Client: The target is a virion structural protein from Wellingtonvirus wellington, possibly just one domain of it: MSTTRINYDLVVQELTRNMYPLDHTVVHACNMSLAQRLLAFRTVRFGAGRQQGITEWLAEDFVRNEGHSLVLQTSNELRADLRYRILAKSNEAKVDSGMFLARDIPDYVKHLKFNRVYIDDAGHYFNLFKLSKVYEHLATCTTDDVIIYHLN

My starting design is a minibinder of 71 residues: SALEREFAALVKEFQPLLKRHEKKLGELQSQQVRGEEPDVTDADIAAYRRLMEVLPRLNELAKEMRAAARQ

Backbone model:
Amino acid sequence: MSTTRINYDLVVQELTRNMYPLDHTVVHACNMSLAQRLLAFRTVRFGAGRQQGITEWLAEDFVRNEGHSLVLQTSNELRADLRYRILAKSNEAKVDSGMFLARDIPDYVKHLKFNRVYIDDAGHYFNLFKLSKVYEHLATCTTDDVIIYHLN
Amino acid sequence: SALEREFAALVKEFQPLLKRHEKKLGELQSQQVRGEEPDVTDADIAAYRRLMEVLPRLNELAKEMRAAARQ
């Protein structure tokens, strides 16, 4: 089965070539918001359709991440499924090293630093939660080298 | 100074490229929500590539300008 959506995927792939943290002088000179900085330079859209093993890839990448992962999903059922897949590849301590939210990002997240963010079923997620608000929160709880995945 | 002139020139080039990129991402997101085909042109790709070339140089110049100011 061919599921290629390749034209805009090239643009997304180019977004990942040089994922640099932005210097504060540059941010100020260009009048960039922190949220827009993350969206423009730290965000990757990944996937070629719903049948490409995205959830399994997410679980694999979560296990490989040596830092702390944030997973944003639309339902508790999706959260339970993903946590089960991660546990099958690792252990409970690894699962507990990440945060899994099936809702808005709560305020207490501001004190945490994630180096990977996975937005599972991102099209649907951003139909439920405003992208600009989500990115404002992400700007407060992510590391300088964060990668934010929109998984579709 | 030469550093300041190059930095200002690249900021001037960077800002419209960034605005174009932000607008295009918003259009693609809207198209996805409506079930429409994405509309990415060769010009969109070229603009993004230039944006990614300019960014590392801006970061480097900012560091060099701060270092020069400490003399």

How does it sit on the target?

Consultant: It has two helices, and the model cannot place them on the target with any confidence. All structures and outcomes here are computed, and no binding has been measured.

Client: What does Val11Trp do?

Consultant: It ranks lower than the start. A small branched side chain in the binder's first helix becomes a large aromatic one, but neither design has a reliable pose, so there are no contacts to explain the drop. The start remains the template.

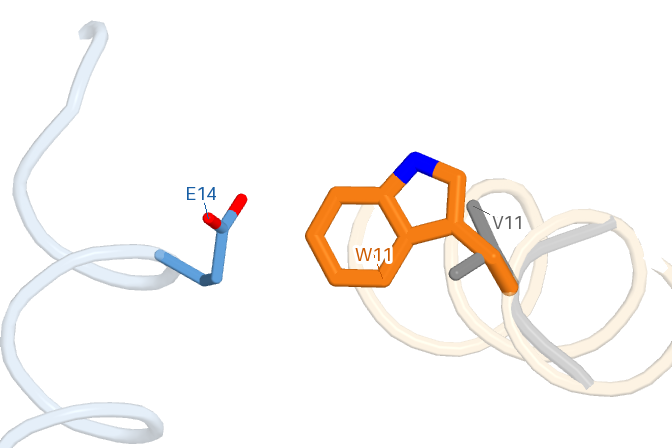
Val11Trp near target Glu14, with the old side chain in gray, the new one in orange and target residues in blue. Throughout, dashed lines are the polar contacts of just the one model drawn; the discussion ignores those that don't recur across predictions.

Client: And Leu18Phe?

Consultant: This design is predicted to bind more tightly and becomes the template. With leucine at this first-helix position the pose is uncertain; with phenylalanine it settles, and the ring lies against target Met32, Gln36, Ala40 and Phe41. A broad, rigid ring probably fills this largely nonpolar patch well enough to anchor the helix.

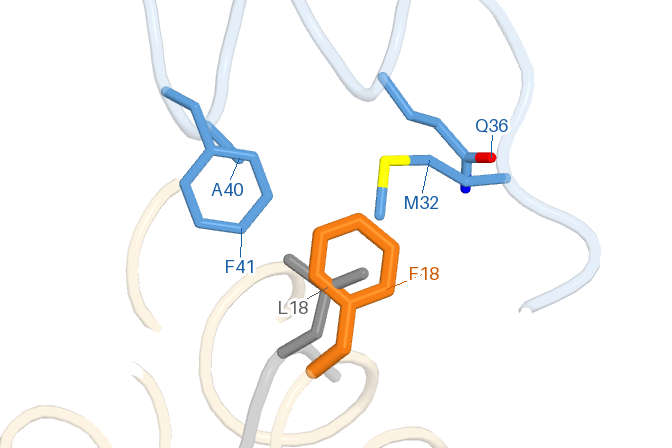
Leu18Phe with target Met32, Gln36, Ala40 and Phe41.

Client: What about Phe18Met at the same position?

Consultant: The modelled interaction gets weaker, so Phe18 stays. The ring's contacts with that patch give way to an uncertain pose again. Methionine and leucine are both hydrophobic, which suggests that the site also needs the size or flat shape of the ring.

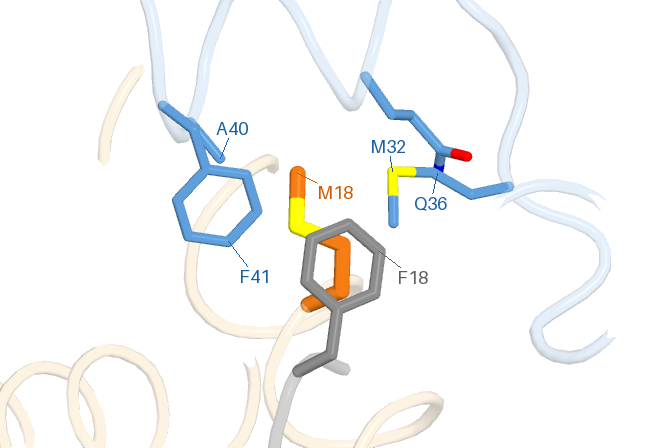
Phe18Met with target Met32, Gln36, Ala40 and Phe41.

Client: How does Gln32Glu fare?

Consultant: It is predicted to be helpful and joins the template. Further along the first helix, the glutamine only grazes target Asn152. The glutamate forms a salt bridge with target Arg45, hydrogen bonds to His150 and Asn152, and rests against His150. Binder Leu25 also gains contact with target Leu39, and binder Val33 with target Phe126 and Asn127. The side chain is nearly the same size, so its negative charge and hydrogen-bond acceptors plausibly secure this end of the helix.

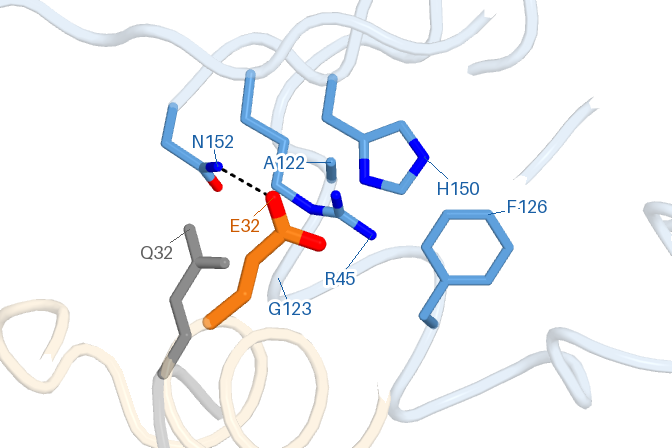
Gln32Glu with target Arg45, Phe126, His150 and Asn152.

Client: What happens with Asn59Gln?

Consultant: The ranking is about the same, and the template keeps asparagine. Both amides reach from the second helix to hydrogen bond with the backbone of target Pro21 and Asp23. The longer one trades contact with target Leu22 for Val26. Elsewhere, binder Glu32 loses its salt bridge with no clear cost, so that bond may not be essential.

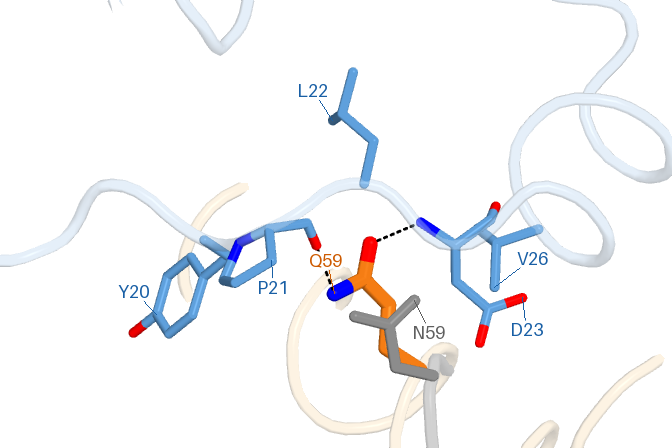
Asn59Gln with target Pro21, Leu22, Asp23 and Val26.

Client: And its neighbour, with Leu58Tyr?

Consultant: That design ranks far lower and is set aside. Binder Leu58, in the second helix, sits against target Val26, whereas the tyrosine design has no dependable pose. This nonpolar contact may have too little room for a ring and its hydroxyl.

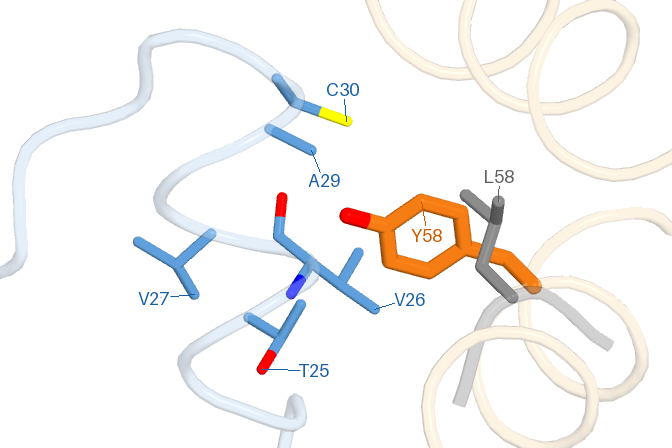
Leu58Tyr with target Thr25, Val26, Ala29 and Cys30.

Client: What about Phe18Asp/Gln29Glu?

Consultant: The pair is predicted to bind much more weakly, so the template stands. In the first helix, Phe18 covers the patch around target Met32 and Phe41, and Gln29 touches target Leu131. With both made acidic, the pose becomes uncertain. Burying charge against nonpolar surfaces is costly, and losing the ring is already known to hurt the prediction, but the two edits cannot be separated.

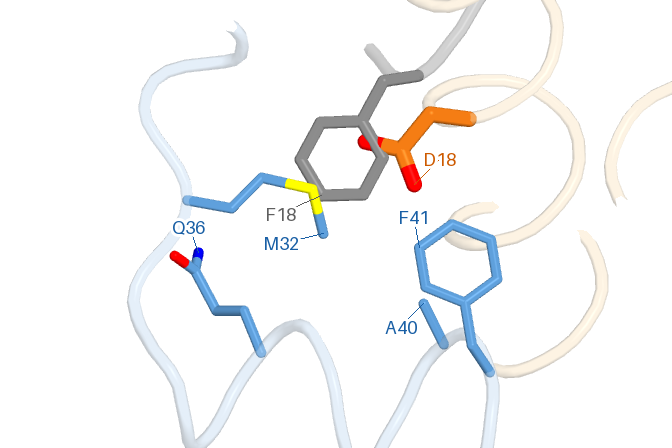
Phe18Asp, from Phe18Asp/Gln29Glu, with target Met32, Gln36, Ala40 and Phe41.

Client: How does Phe14Trp/Arg66Tyr do?

Consultant: It is predicted to be very harmful, and neither edit is kept. Binder Phe14, in the first helix, nestles against target Cys30, Met32 and Phe41. Binder Arg66, in the second, makes a salt bridge with target Asp23 and a hydrogen bond to Thr25. The new design cannot be placed confidently. Tryptophan may crowd its site, and tyrosine cannot replace the positive charge; either could be responsible.

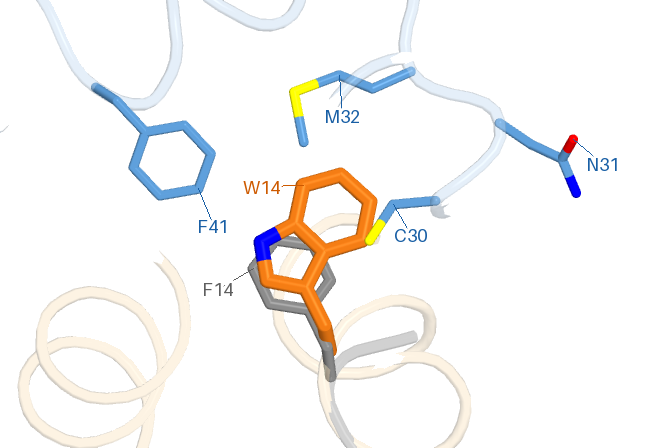
Phe14Trp, from Phe14Trp/Arg66Tyr, with target Cys30, Asn31, Met32 and Phe41.

Client: And Leu25Tyr/Asn59Tyr?

Consultant: The modelled interaction gets much weaker, and the template is unchanged. Binder Leu25 lies on target Leu39 and Ala40, while binder Asn59 bonds to the backbone of target Pro21 and Asp23. With a tyrosine on each helix, no reliable pose remains. Added bulk is a plausible cause, though which site objects is unclear.

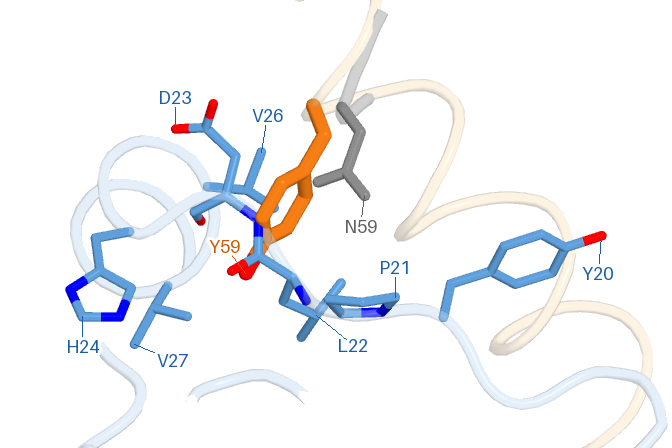
Asn59Tyr, from Leu25Tyr/Asn59Tyr, with target Pro21, Leu22, Asp23 and Val26.

Client: What comes of Glu22Ile/Leu51Met?

Consultant: This design ranks higher, and both edits enter the template. In the first helix, Ile22 replaces a hydrogen bond to target Gln36 with nonpolar contact on the same residue. In the second, Met51 reaches target Phe41, where leucine has no consistent partner. Binder Gln15 also gains a hydrogen bond to the backbone of target Cys30, and binder Gln29 meets target Phe126, although binder Glu32 lets go of target His150. Better nonpolar coverage around the Phe18 site could explain the gain, but neither edit can claim it alone.

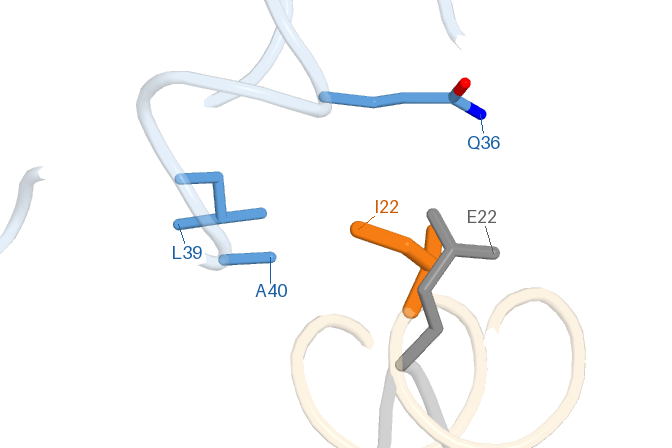
Glu22Ile, from Glu22Ile/Leu51Met, with target Gln36, Leu39 and Ala40.

Client: What does Asn59Thr do?

Consultant: It is predicted to be harmless, with no gain, so asparagine stays. In this template, binder Asn59 touches target Leu22 and bonds to the backbone of Asp23. The shorter threonine only brushes target Asp23 and Val26, and binder Leu55 and Pro56 lose contact with target Tyr20. Evidently the prediction does not depend much on that backbone bond.

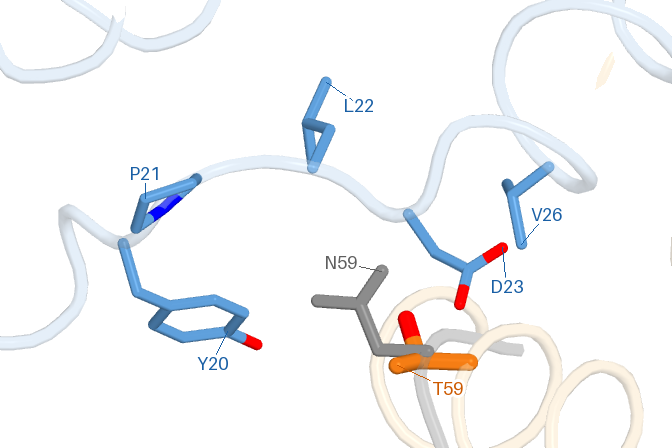
Asn59Thr with target Tyr20, Leu22, Asp23 and Val26.

Client: How about Phe14Asn/Gln29Met?

Consultant: It ranks much lower and is not carried forward. Binder Phe14 touches target Cys30, but the small polar asparagine finds no steady partner. Binder Met29 keeps target Leu131 and exchanges Phe126 for Arg45 and His150. Meanwhile, binder Phe18 leaves target Met32, Gln36 and Phe41 for Cys30. That displacement of the anchor may explain the loss, though either edit could cause it.

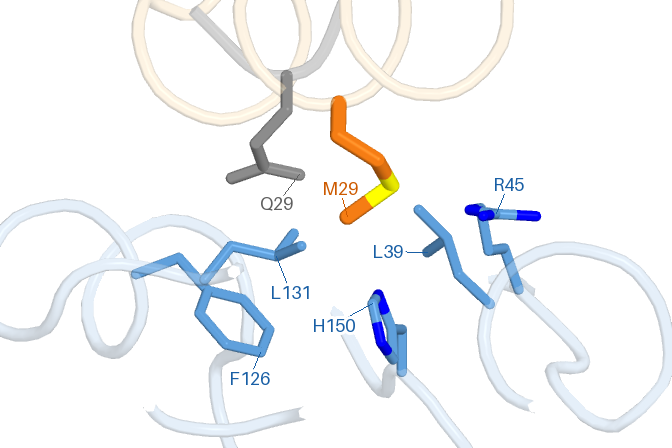
Gln29Met, from Phe14Asn/Gln29Met, with target Arg45, Phe126, Leu131 and His150.

Client: And Ile22Gln/Leu25Phe?

Consultant: The pair is predicted to bind more weakly, so the template holds. Binder Gln22 hardly reaches target Gln36, which the isoleucine lies against, while binder Phe25 meets target Leu39 as leucine does. Further along, binder Gln29 loses target Phe126 and Leu131, and binder Val33 loses target Asn127. The larger ring may prop that end away, or the loss of isoleucine may loosen the helix.

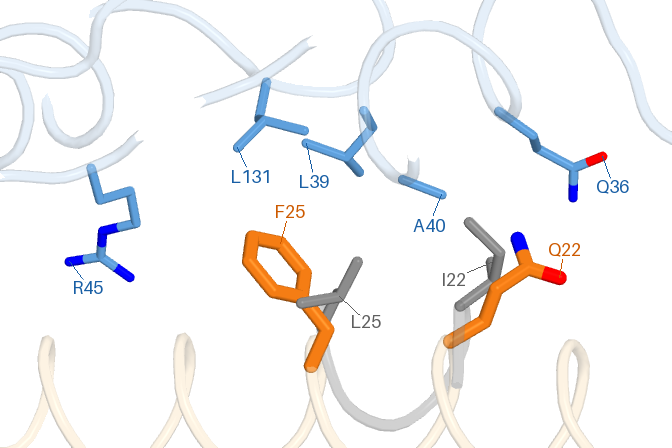
Ile22Gln/Leu25Phe with target Gln36, Leu39, Ala40 and Leu131.

Client: What about Ile22Glu/Lys63Arg?

Consultant: The modelled interaction gets weaker, and both edits are dropped. Binder Glu22 regains its hydrogen bond to target Gln36, but binder Gln29 loses target Phe126. At position 63 in the second helix, lysine and arginine alike only skim target Asp23. Since little changes there, I suspect position 22 prefers a nonpolar side chain, although no design tests that alone.

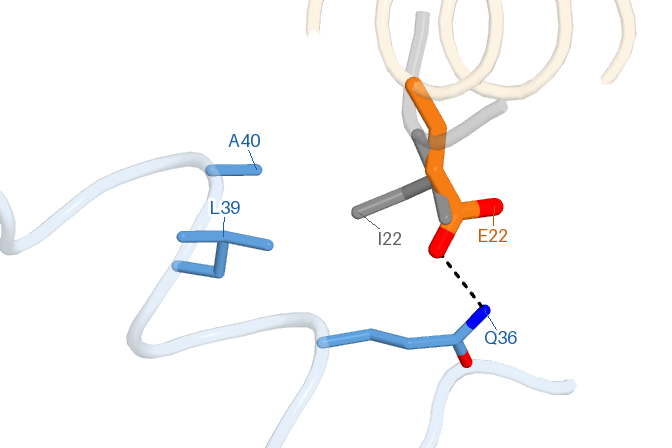
Ile22Glu, from Ile22Glu/Lys63Arg, with target Gln36, Leu39 and Ala40.

Client: How does Gln29Asn/Asn59Gln fare?

Consultant: It is predicted to bind more tightly and becomes the template. Binder Asn29 keeps target Phe126 and Leu131 with a shorter side chain. Binder Gln59 holds on to target Leu22 and the backbone bond to Asp23, adding contact with Tyr20 and Asp23 and a backbone bond to Pro21. Binder Phe14 also regains target Met32, and binder Glu32 meets target Gly123. The resized amides may seat both helices better. Asn59Gln alone makes no clear difference on an earlier template, so the gain could come from Asn29, the pairing or the changed surroundings.

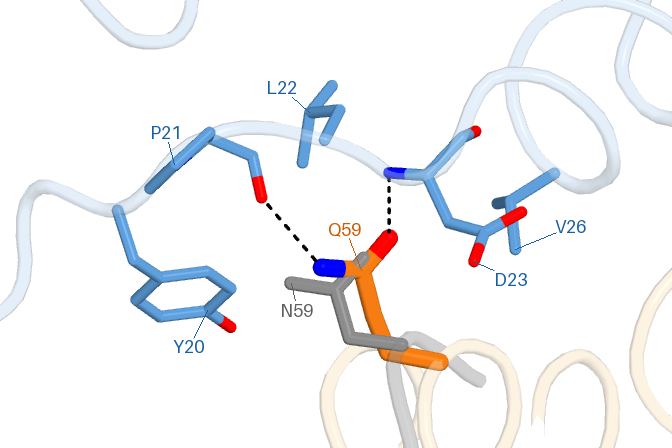
Asn59Gln, from Gln29Asn/Asn59Gln, with target Tyr20, Pro21, Leu22 and Asp23.

Client: What does Ala47Ser do?

Consultant: The ranking hardly moves, and alanine stays. Neither side chain at this second-helix position has a steady contact with the target, so the added hydroxyl presumably has nothing to engage.

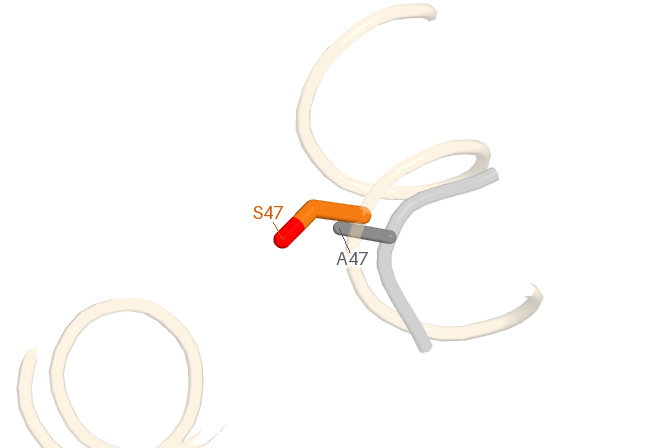
Ala47Ser, with no target residue close enough to be drawn.

Client: And Leu25Ile?

Consultant: The modelled interaction is essentially unchanged, so the template retains leucine. Both side chains rest on target Leu39, though binder Asn29 loses target Phe126 in the isoleucine design. The site seems to accept either branching pattern at this size.

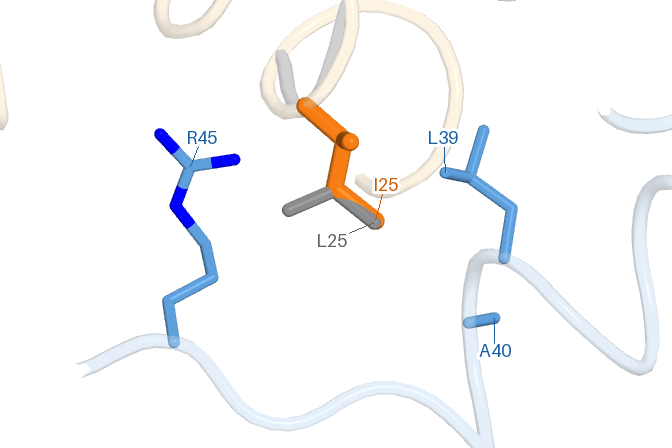
Leu25Ile with target Leu39, Ala40 and Arg45.

Client: What happens with Phe7Gln?

Consultant: It ranks about level with the template and is not adopted. Early in the first helix, Phe7 covers target Thr25, Val26 and Ala29, whereas glutamine only grazes Ala29. Binder Ala62 and Arg66 also lose their hold on target Thr25. The contacts do not explain why this costs so little.

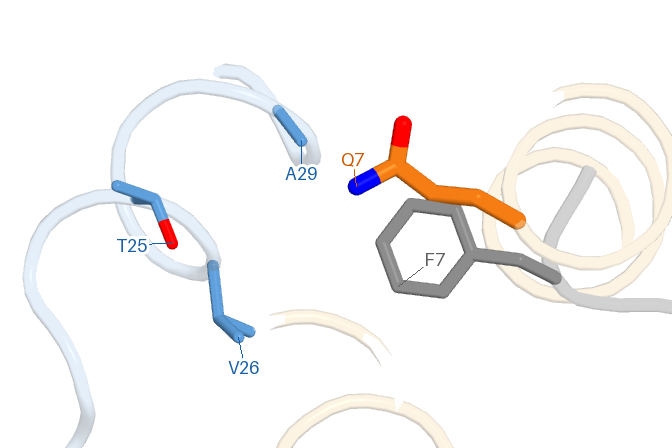
Phe7Gln with target Thr25, Val26 and Ala29.

Client: How about Lys19Ala/Gln31Asn?

Consultant: The pair is predicted to be harmless but no help, leaving the template as it is. Both positions are in the first helix, and neither engages the target consistently before or after, which fits the lack of effect.

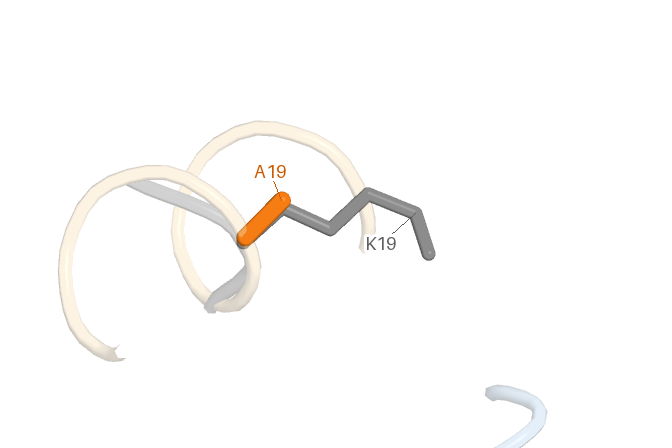
Lys19Ala, from Lys19Ala/Gln31Asn, with no target residue close enough to be drawn.

Client: Which design comes out best overall?

Consultant: The one carrying Leu18Phe/Glu22Ile/Gln29Asn/Gln32Glu/Leu51Met/Asn59Gln. It ranks far higher than the start and has a confidently predicted interface. Its sequence is: SALEREFAALVKEFQPLFKRHIKKLGELNSQEVRGEEPDVTDADIAAYRRMMEVLPRLQELAKEMRAAARQ

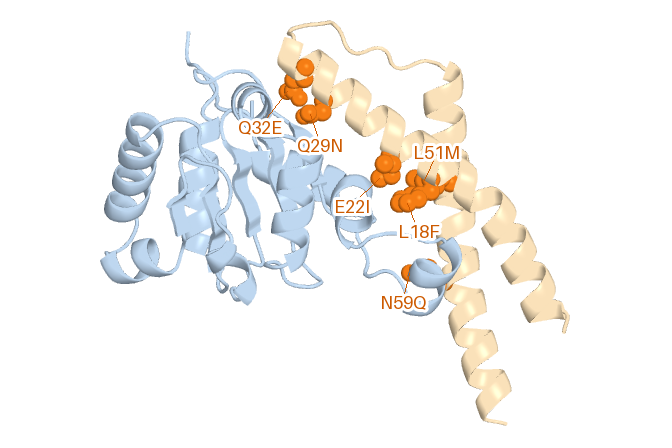
The final complex, with the target in pale blue, the binder in pale orange and side chains that differ from the start as orange spheres.

Client: So what does this target want from a binder?

Consultant: The predictions favor a nonpolar centre with polar contacts at either end. The clearest preference is phenylalanine at binder position 18, against target Met32, Gln36 and Phe41. Around it, they favor keeping Phe14 on target Cys30 and Met32, Ile22 on target Gln36 and Met51 on target Phe41, though those three are tested only in pairs. Medium-sized aliphatic side chains suit the flanks: leucine or isoleucine at 25 for target Leu39, and leucine at 58 for target Val26.

At one end, they favor glutamate at binder position 32, which in the best design bonds to target Asn152 without the earlier Arg45 salt bridge. Beside it, binder Asn29 and Val33 lie against target Phe126. At the other end, binder Gln59 bonds to the backbone of target Pro21 and Asp23, and binder Arg66 pairs with the charge of Asp23. Binder positions 7, 19, 31 and 47 tolerate the edits tried, as does 59 for threonine.

The predictions argue against giving up the ring at binder position 18 or putting tyrosine at 58. Less certainly, since the evidence comes from paired edits, they argue against replacing Phe14 or Arg66, polar side chains at 22, glutamate or methionine at 29, and aromatic rings at 25 or 59.